# Editing a minibinder against Clostridium ferredoxin

The target is ferredoxin from Clostridium.

Target sequence: MGKIFYFTSTGNSLYVGKKIKEKIDIDLVSIPKIKDEKVVVNEDMIGIIFPLHCFSIPEIVENFIKRLDIKGNPYIFAVQVTGGGSSNNGFFTIDKILKSKGLKLNNFTEIKYISNYTRAGKNPTEERAKEAIKREEEKLNRFIEDLIDRKEENKAVNKQALSMFIHNMWRYKYKNKDKHFNVNSNCISCSMCKKICPVENIDLEDGKPIWKGKCIDCMACINICPEKAINIGTKTEKKNRYKNPYINPNELI

Starting binder: MDYDLNDPDLTPFEKLVAAAQGTVRGVTYEQLDALVSDDMTNEEMMDVLIAYLREHGVVAEDEPN

Predicted starting complex, target first:
């Protein structure tokens, strides 16, 4: 019996979790939905699946792992899901927290899908997204086999100091990430953006979203809006919106 | 994060992220890493890194940090 804790904004990490669940008797639990300050875990296999945010683990995931009260000595694995970037810093951070609890990160891998970073990047077409997912299918399947066999990653995970510095600047210097988020007249007042926000940063005023300054730049609201009504300034108006093609939007709320 | 380097609104910081990811021609992670050390302040590190990007045409001479 196992448990995967995952964080996703547009479904890529959830998709990975679902692929693992096809082969392993394991439950999927969304990190933002867990409000308890202390999270007791009795499972013998624990997974952490998260996106790469500017060279490292998102703060919400890091803080969540600190809240875990893990009983016994389970097999613990991590999957970092990226849009093309790469970093060891997230695995280093997870392992460091686990070691402070008398545990360790037993195995980990990186799965490179496709970017959802609407703010500054090009979002893919659905076809390009499916191609990226297919390219990583064999790697993910091999990792799942390694989990079944309880294989250990023997290589030490070292912090990448420059990219960790960049991550810390991104995390703390750029707190006003939602400053230019806006909504246009295509909004149908469905409240999807409020429901999907992982940090409860969106209230509704007259049926329209208002951002509260706590944004973590995950791009969930702008990407998942069914009417493409949410933008960052005007520059995103013509950009594609991205959701994992195999995940239904109601699975993200 | 996967930045579109053709986006005219990228900040110098966002260009630094892209360069550190290896997506900027002529600038490598190792070159950037060689410019910083543990005894520098955050401001000193940022200034050196952005100055390097200016020298390589990644950040314009008149862009604010």
């Amino acid at each position: 019996m196992g448990k995967i804790f995952y964080f996703t904004s547009t479904g890529n990490s959830l998709y990975v979790g679902k692929k693992i669940k096809e082969k392993i008797d394991i439950d999927l639990v969304s990190i933002p939905k867990i409000k308890d300050e202390k999270v007791v875990v009795n499972e013998d296999m624990i997974g952490i699946i998260f996106p790469l945010h500017c060279f490292s683990i998102p703060e919400i995931v890091e803080n969540f792992i600190k809240r875990l009260d893990i009983k016994g000595n389970p097999y613990i694995f991590a999957v970092q899901v990226t849009g093309g970037g790469s970093s060891n810093n997230g695995f280093f951070t997870i392992d460091k927290i686990l070691k402070s609890k008398g545990l360790k990160l037993n195995n980990f891998t990186e799965i490179k899908y496709i970017s959802n970073y609407t703010r500054a990047g090009k979002n893919p077409t659905e076809e390009r997204a499916k191609e990226a997912i297919k390219r990583e299918e064999e790697k993910l399947n091999r990792f799942i086999e390694d989990l079944i066999d309880r294989k250990e990653e023997n290589k030490a995970v070292n912090k990448q100091a420059l990219s960790m510095f960049i991550h810390n600047m991104w995390r703390y210097k750029y707190k006003n990430k939602d400053k230019h988020f806006n909504v246009n007249s295509n909004c149908i007042s469905c409240s999807m953006c409020k429901k999907i926000c992982p940090v409860e940063n969106i209230d509704l005023e007259d049926g329209k979203p208002i951002w509260k300054g706590k944004c973590i730049d995950c791009m969930a609201c702008i990407n998942i809006c069914p009417e493409k009504a949410i933008n960052i300034g005007t520059k995103t108006e013509k950009k594609n919106r991205y959701k994992n093609p195999y995940i239904n939007p109601n699975e993200l709320i | 994060m996967d930045y579109d380097l053709n986006d005219p609104d990228l900040t110098p910081f966002e260009k630094l992220v892209a360069a550190a990811q290896g997506t900027v021609r002529g600038v490598t992670y190792e070159q950037l890493d060689a410019l910083v050390s543990d005894d520098m302040t955050n401001e000193e590190m940022m200034d050196v890194l952005i100055a390097y990007l200016r020298e390589h045409g990644v950040v314009a001479e008149d862009e604010p940090n």

All structures and changes in binding described here are computed predictions, not measurements.

## Round 1: Tyr29Leu

Tyr29Leu, in the binder's second helix, is expected to reduce affinity sharply. The tyrosine rests against target Leu162 and Ser163 and hydrogen-bonds to the Ser163 backbone. Leucine keeps only the Leu162 contact. It is shorter and has no hydroxyl, so it probably cannot replace a residue that offers both a broad ring and a polar tip. The starting design remains the parent.

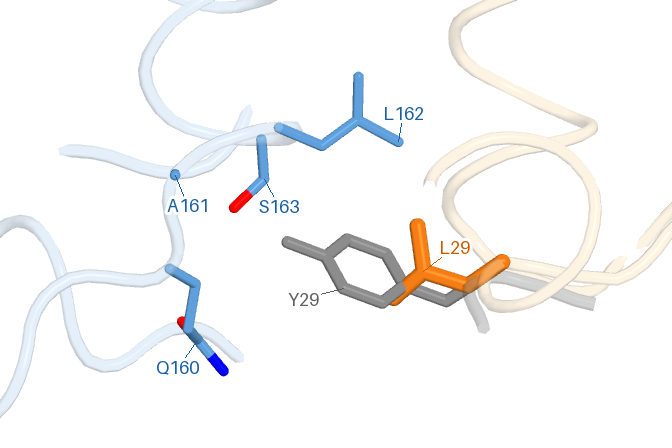
Tyr29Leu beside target Leu162 and Ser163, with the old side chain in gray, the new one in orange and target residues in blue. Here and below, any dashes link polar atoms that lie close in one sampled model; the text goes by what most predictions agree on, which may be fewer bonds.

## Round 2: Met1Ser

With Met1Ser, at the tip of the binder's N-terminal loop, the design scores far below the parent. Methionine lies among target His53, Cys54, Tyr117 and Trp170, a largely aromatic setting that suits a long, flexible, nonpolar chain. The serine variant cannot be placed reliably on the target, so its contacts are unknown. A small polar residue presumably leaves this space unfilled, and Met1 stays.

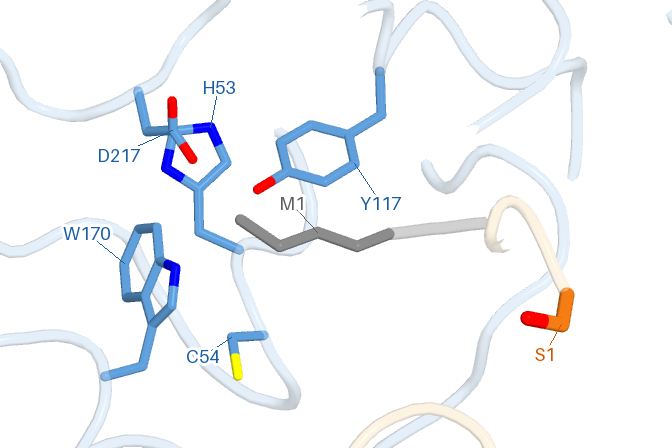
Met1Ser, with the variant laid onto the parent's pose, near target His53, Cys54, Tyr117 and Trp170.

## Round 3: Phe13Tyr and Glu14Asn

Phe13Tyr and Glu14Asn, both in the binder's first helix, give a much poorer predicted binder. Phe13 sits against target Ile166, Met169, Trp170 and Tyr174. Tyrosine gives up Ile166 and Trp170 and picks up Lys173. Position 14 goes from grazing target Arg119 to lying against Tyr174.

The whole binder also shifts: its Val36 reaches target Leu162, but its Met1 leaves His53 and Trp170, and its Asp2 leaves Ser115. The added hydroxyl may fit badly in a hydrophobic site, although the two edits cannot be judged separately. Both are dropped.

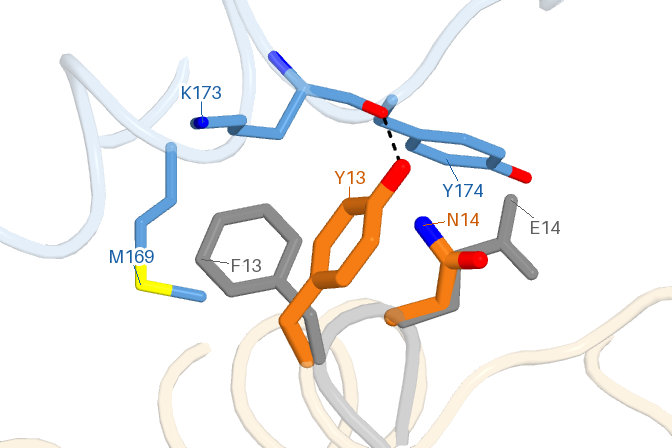
Phe13Tyr and Glu14Asn, with the old binder laid onto the new pose, near target Met169, Lys173 and Tyr174.

## Round 4: Asp2Gln

Asp2Gln, in the binder's N-terminal loop, is expected to enhance affinity. Both side chains touch target Ser115, and the visible gain is next door, where binder Tyr3 now hydrogen-bonds to target Tyr117. The longer, uncharged glutamine may let the loop settle differently, though its own contacts do not explain the improvement. This design becomes the parent.

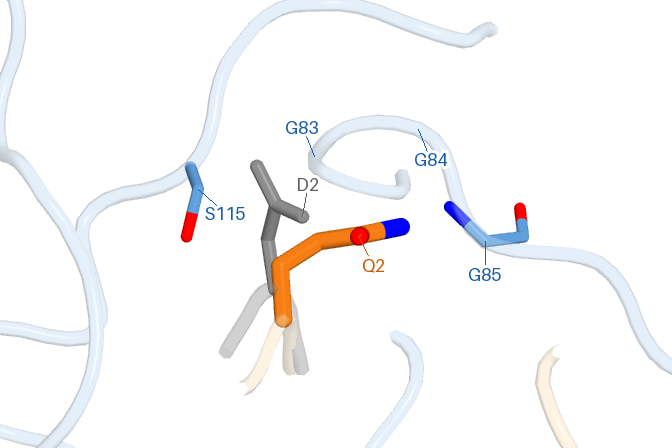
Asp2Gln beside target Gly83, Gly84, Gly85 and Ser115.

## Round 5: Asp4Phe

For Asp4Phe, further along the same loop, the predicted effect is strongly negative. Asp4 makes a backbone-to-backbone hydrogen bond with target Ala120, whereas phenylalanine only brushes that residue. The binder shifts, bringing its Val36 onto target Leu162 while pulling Met1 off Tyr117 and Trp170, and Gln2 off Ser115.

Phenylalanine has the same backbone groups, so the likely problem is that its bulky ring keeps the loop from lying where the bond can form. Asp4 is retained.

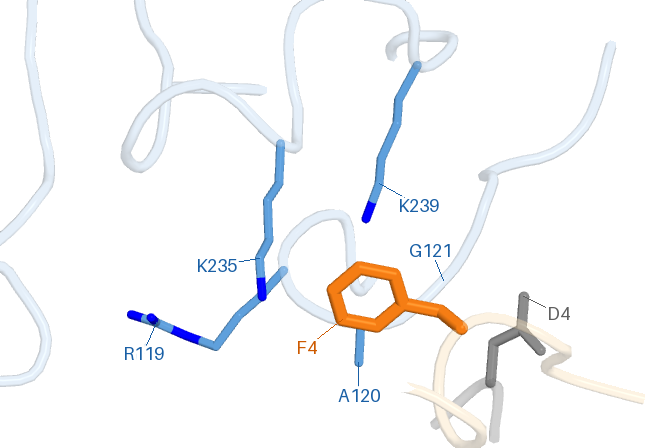
Asp4Phe near target Arg119, Ala120, Gly121 and Lys235.

## Round 6: Phe13Met

Phe13Met, in the binder's first helix, scores far below the parent. Methionine keeps target Met169 and Tyr174 but loses Ile166 and Trp170, the same residues that tyrosine loses in round 3. Binder Gln2 also comes away from target Ser115. Hydrophobicity alone is apparently not enough here, and the flat, unsubstituted phenyl ring seems to span the site best. The parent is unchanged.

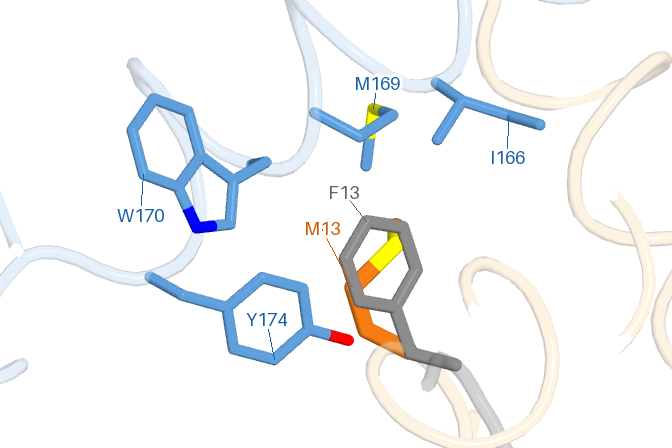
Phe13Met among target Ile166, Met169, Trp170 and Tyr174.

## Round 7: Gln2Tyr

Gln2Tyr leaves predicted affinity about where it is. Glutamine, in the binder's N-terminal loop, rests on target Ser115, while tyrosine skims Gly83, Ser115, Tyr117, Ala120 and Gly121 without sitting firmly on any. There seems to be room for a ring but no snug pocket to reward it. Gln2 stays in the parent.

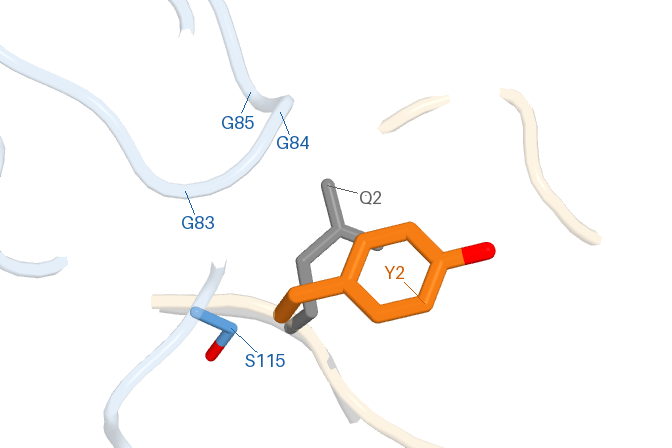
Gln2Tyr near target Gly83, Gly84, Gly85 and Ser115.

## Round 8: Val17Ile

Val17Ile, in the binder's first helix, makes a better predicted binder. Both residues contact target Cys54. Isoleucine keeps valine's branching next to the backbone and adds a carbon, which plausibly fills the space against the cysteine more fully. Binder Gln2 also moves its side-chain contact from target Ser115 to Gly84. Ile17 is carried forward into the new parent.

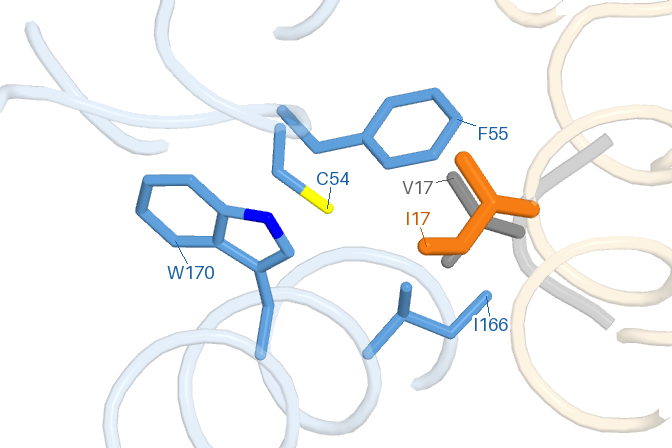
Val17Ile near target Cys54, Phe55, Ile166 and Trp170.

## Round 9: Glu14Asp and Leu32His

Together, Glu14Asp in the binder's first helix and Leu32His in its second are expected to reduce affinity greatly. In the current parent, Glu14 lies against target Tyr174 and hydrogen-bonds to it, while Leu32 makes only glancing contact with target Leu162.

The variant has no trustworthy bound structure. Aspartate might be too short for the hydrogen bond, or the more polar histidine might disturb the binder's own helix packing, but neither edit is tested alone. Neither is kept.

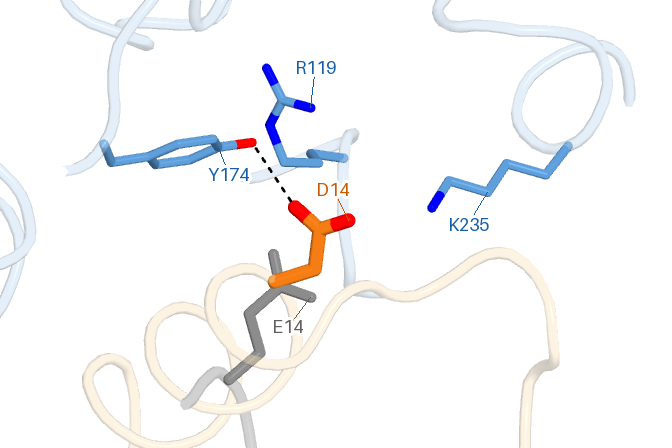
Glu14Asp near target Arg119, Tyr174 and Lys235.

## Round 10: Gln2Asp

Gln2Asp restores the binder's original loop residue and scores about level with the parent. Gln2 touches target Gly84 and makes a hydrogen bond from its backbone to Ser115. Aspartate instead forms a backbone-to-backbone bond with target Gly121, while binder Met1 loses His53 and binder Asp4 loses Gly121.

The advantage of glutamine in round 4 therefore does not reappear with Ile17 present. This suggests an adaptable loop position whose preference depends on the rest of the design. The parent keeps Gln2.

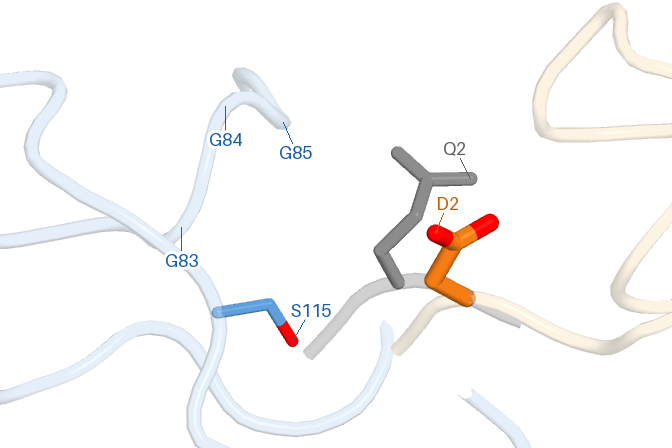
Gln2Asp beside target Gly83, Gly84, Gly85 and Ser115.

## Round 11: Gln21Ile

The predicted effect of Gln21Ile, in the binder's first helix, is large and negative. Glutamine lies against target Phe55, and the isoleucine variant cannot be positioned with any certainty. A hydrophobic residue might look like a natural partner for phenylalanine, but isoleucine is shorter, branched and lacks the amide. Reach or polarity may matter more here, and the edit is discarded.

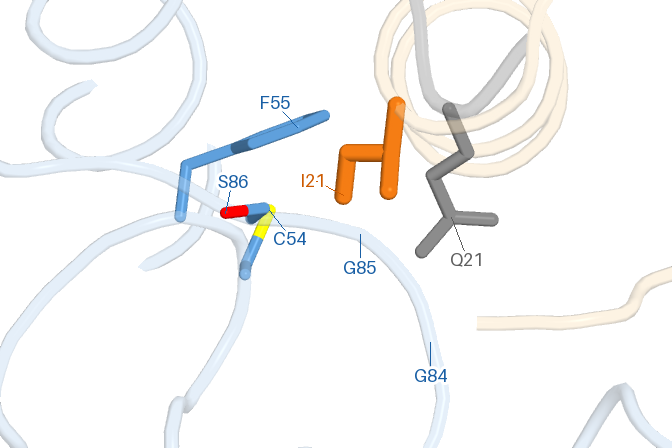
Gln21Ile, with the variant laid onto the parent's pose, near target Phe55, Gly84 and Gly85.

## Round 12: Tyr3Phe and Asn42Asp

Combining Tyr3Phe in the binder's N-terminal loop with Asn42Asp in its third helix yields a design that scores above the parent. Phe3 keeps the ring contacts with target Tyr117 and Ala120 but gives up the tyrosine's hydrogen bonds to Tyr117 and Trp170. Asp42 touches target Phe165 and Met169, just as asparagine does.

Binder Met1 gains a backbone-to-backbone hydrogen bond with target Gly84 and leaves His53, while binder Gln2 leaves Gly84. The loop may be seated better, or the new negative charge may help, but the credit cannot be assigned to either edit. Both pass into the new parent.

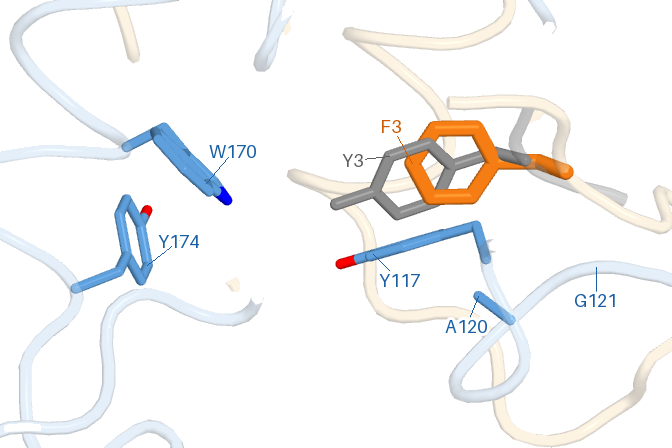
Tyr3Phe near target Tyr117, Ala120 and Trp170.

## Round 13: Leu49Glu

Leu49Glu, in the binder's third helix, produces a far poorer predicted binder. Leucine covers target Leu162 and Phe165, and no dependable complex emerges for the glutamate variant. Burying a carboxylate against these nonpolar side chains would strip it of water without offering a partner, which is the likely cost. Leu49 stays.

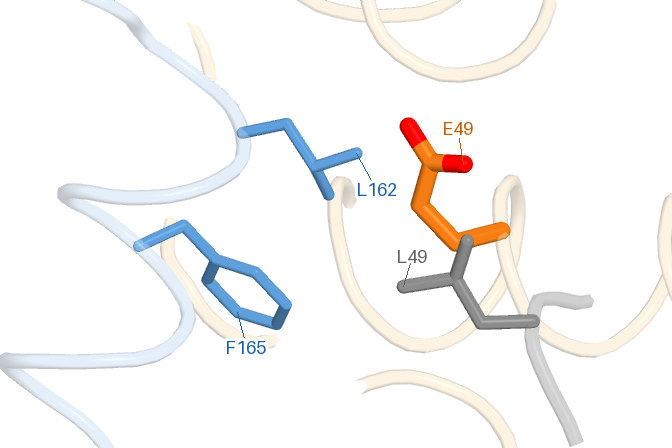
Leu49Glu beside target Leu162 and Phe165.

## Round 14: Met1His and Asp9Gln

Met1His and Asp9Gln, both ahead of the binder's first helix, are expected to reduce affinity substantially. Histidine keeps target Tyr117 and Trp170, adds His53 and hydrogen-bonds to the Cys54 backbone, but loses methionine's backbone bond with Gly84. Gln9 settles against target Lys235, which Asp9 only approaches, and binder Glu14 gains a hydrogen bond to target Tyr174.

Meanwhile, binder Gln2 loses its bond to target Ser115, Leu10 leaves Ala120 and Gln21 leaves Gly85. The new contacts apparently fail to make up for this loosening. Histidine's rigid ring and the charge lost near the lysine are both possible causes, and both edits are dropped.

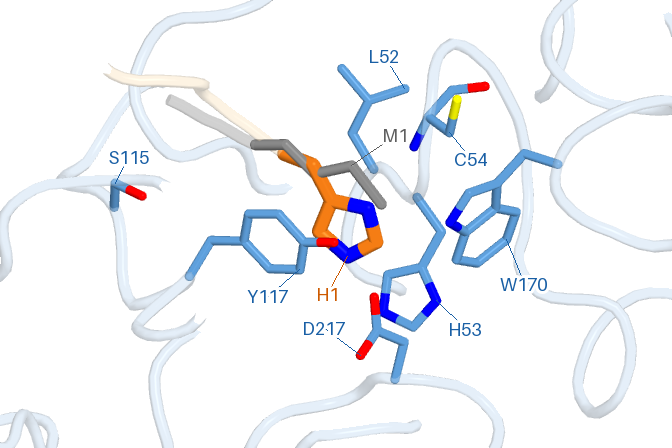
Met1His among target His53, Cys54, Tyr117 and Trp170.

## Round 15: Ile17Met

With Ile17Met, in the binder's first helix, the design scores far below the parent. Methionine still touches target Cys54, but binder Met1 loses its backbone bond with target Gly84 and binder Gln21 loses Gly85. Taken with round 8, this suggests a site that suits a compact, branched side chain, where a longer one unsettles neighboring contacts. Ile17 remains.

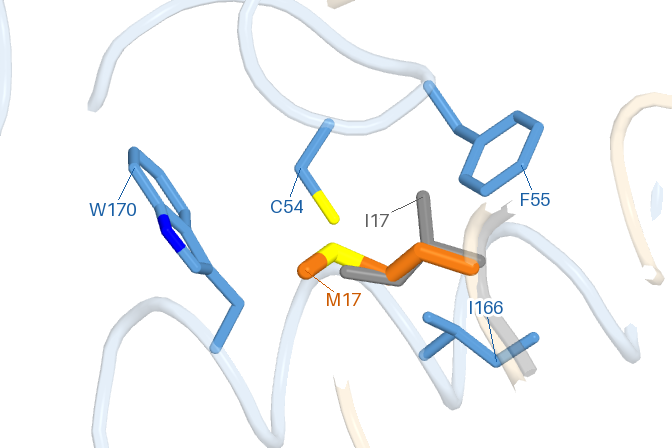
Ile17Met near target Cys54, Phe55, Ile166 and Trp170.

## Round 16: Met1Trp

Met1Trp, at the binder's N-terminus, has a negative predicted effect. Tryptophan retains target Cys54, Tyr117 and Trp170 and adds His53, yet the backbone hydrogen bond with Gly84 disappears. The loss is milder than with serine, consistent with a need for nonpolar bulk, but a rigid ring probably cannot fill the site and leave the backbone in place as methionine does. The parent keeps Met1.

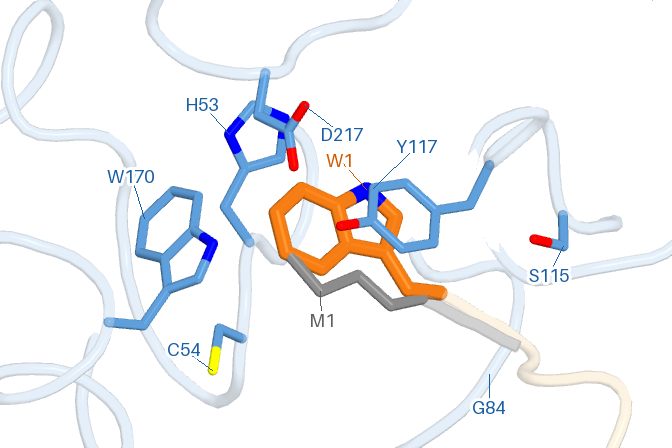
Met1Trp among target His53, Cys54, Gly84, Tyr117 and Trp170.

## Round 17: Gln21Asn

Gln21Asn, in the binder's first helix, is a poorer predicted binder than the parent. Glutamine reaches both target Phe55 and Gly85, while asparagine, a methylene shorter, reaches only Phe55. Binder Gln2 also loses its backbone bond to target Ser115. Since this costs less than isoleucine does, both the amide and the length probably contribute. The edit is not kept.

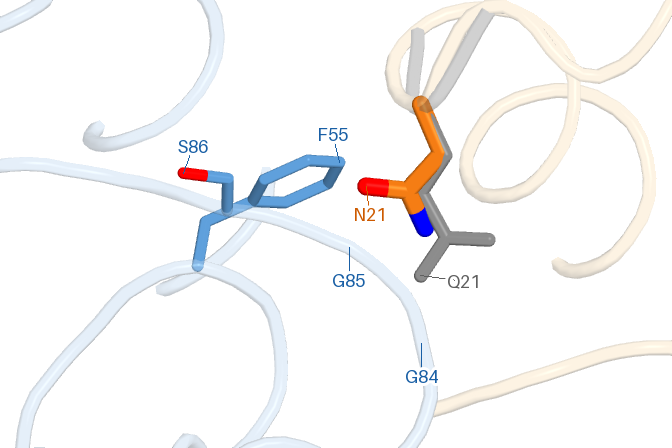
Gln21Asn near target Phe55, Gly84 and Gly85.

## The best design

The best design is the one from round 12, carrying Asp2Gln, Tyr3Phe, Val17Ile and Asn42Asp. It scores far above the starting binder, and its interface is modelled with confidence.

Final sequence: MQFDLNDPDLTPFEKLIAAAQGTVRGVTYEQLDALVSDDMTDEEMMDVLIAYLREHGVVAEDEPN

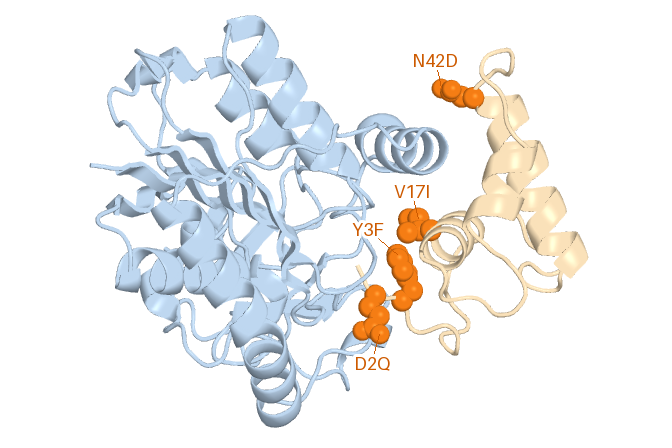
The final complex, with the target in pale blue, the binder in pale orange and side chains that differ from the start as orange spheres.

## What this target wants from a binder

The predictions favor closely fitted cover for the target's hydrophobic stretch from Leu162 to Tyr174. That means phenylalanine at binder position 13 against Ile166, Met169, Trp170 and Tyr174, a nonpolar leucine at 49 against Leu162 and Phe165, and tyrosine at 29 to reach the Ser163 backbone. Binder Leu16, Met45 and Met46 add to this cover, though they are untested.

Around target Cys54 and Phe55, the favored binder residues are a flexible methionine at 1, a branched isoleucine at 17 and a long, polar glutamine at 21. The binder's N-terminal loop is modelled with backbone hydrogen bonds to target Gly84, Ser115 and Ala120, along with an untested salt bridge from binder Asp7 to target Lys235. Position 2 is forgiving, and Phe3 and Asp42 are supported only as a pair.

The predictions argue against a charge at binder position 49, a bulky ring at 4, a small polar residue or a rigid ring at 1, methionine at 13 or 17, and shorter side chains at 21 or 29. Above all, they disfavor edits that win a local contact while dislodging the loop's backbone bonds.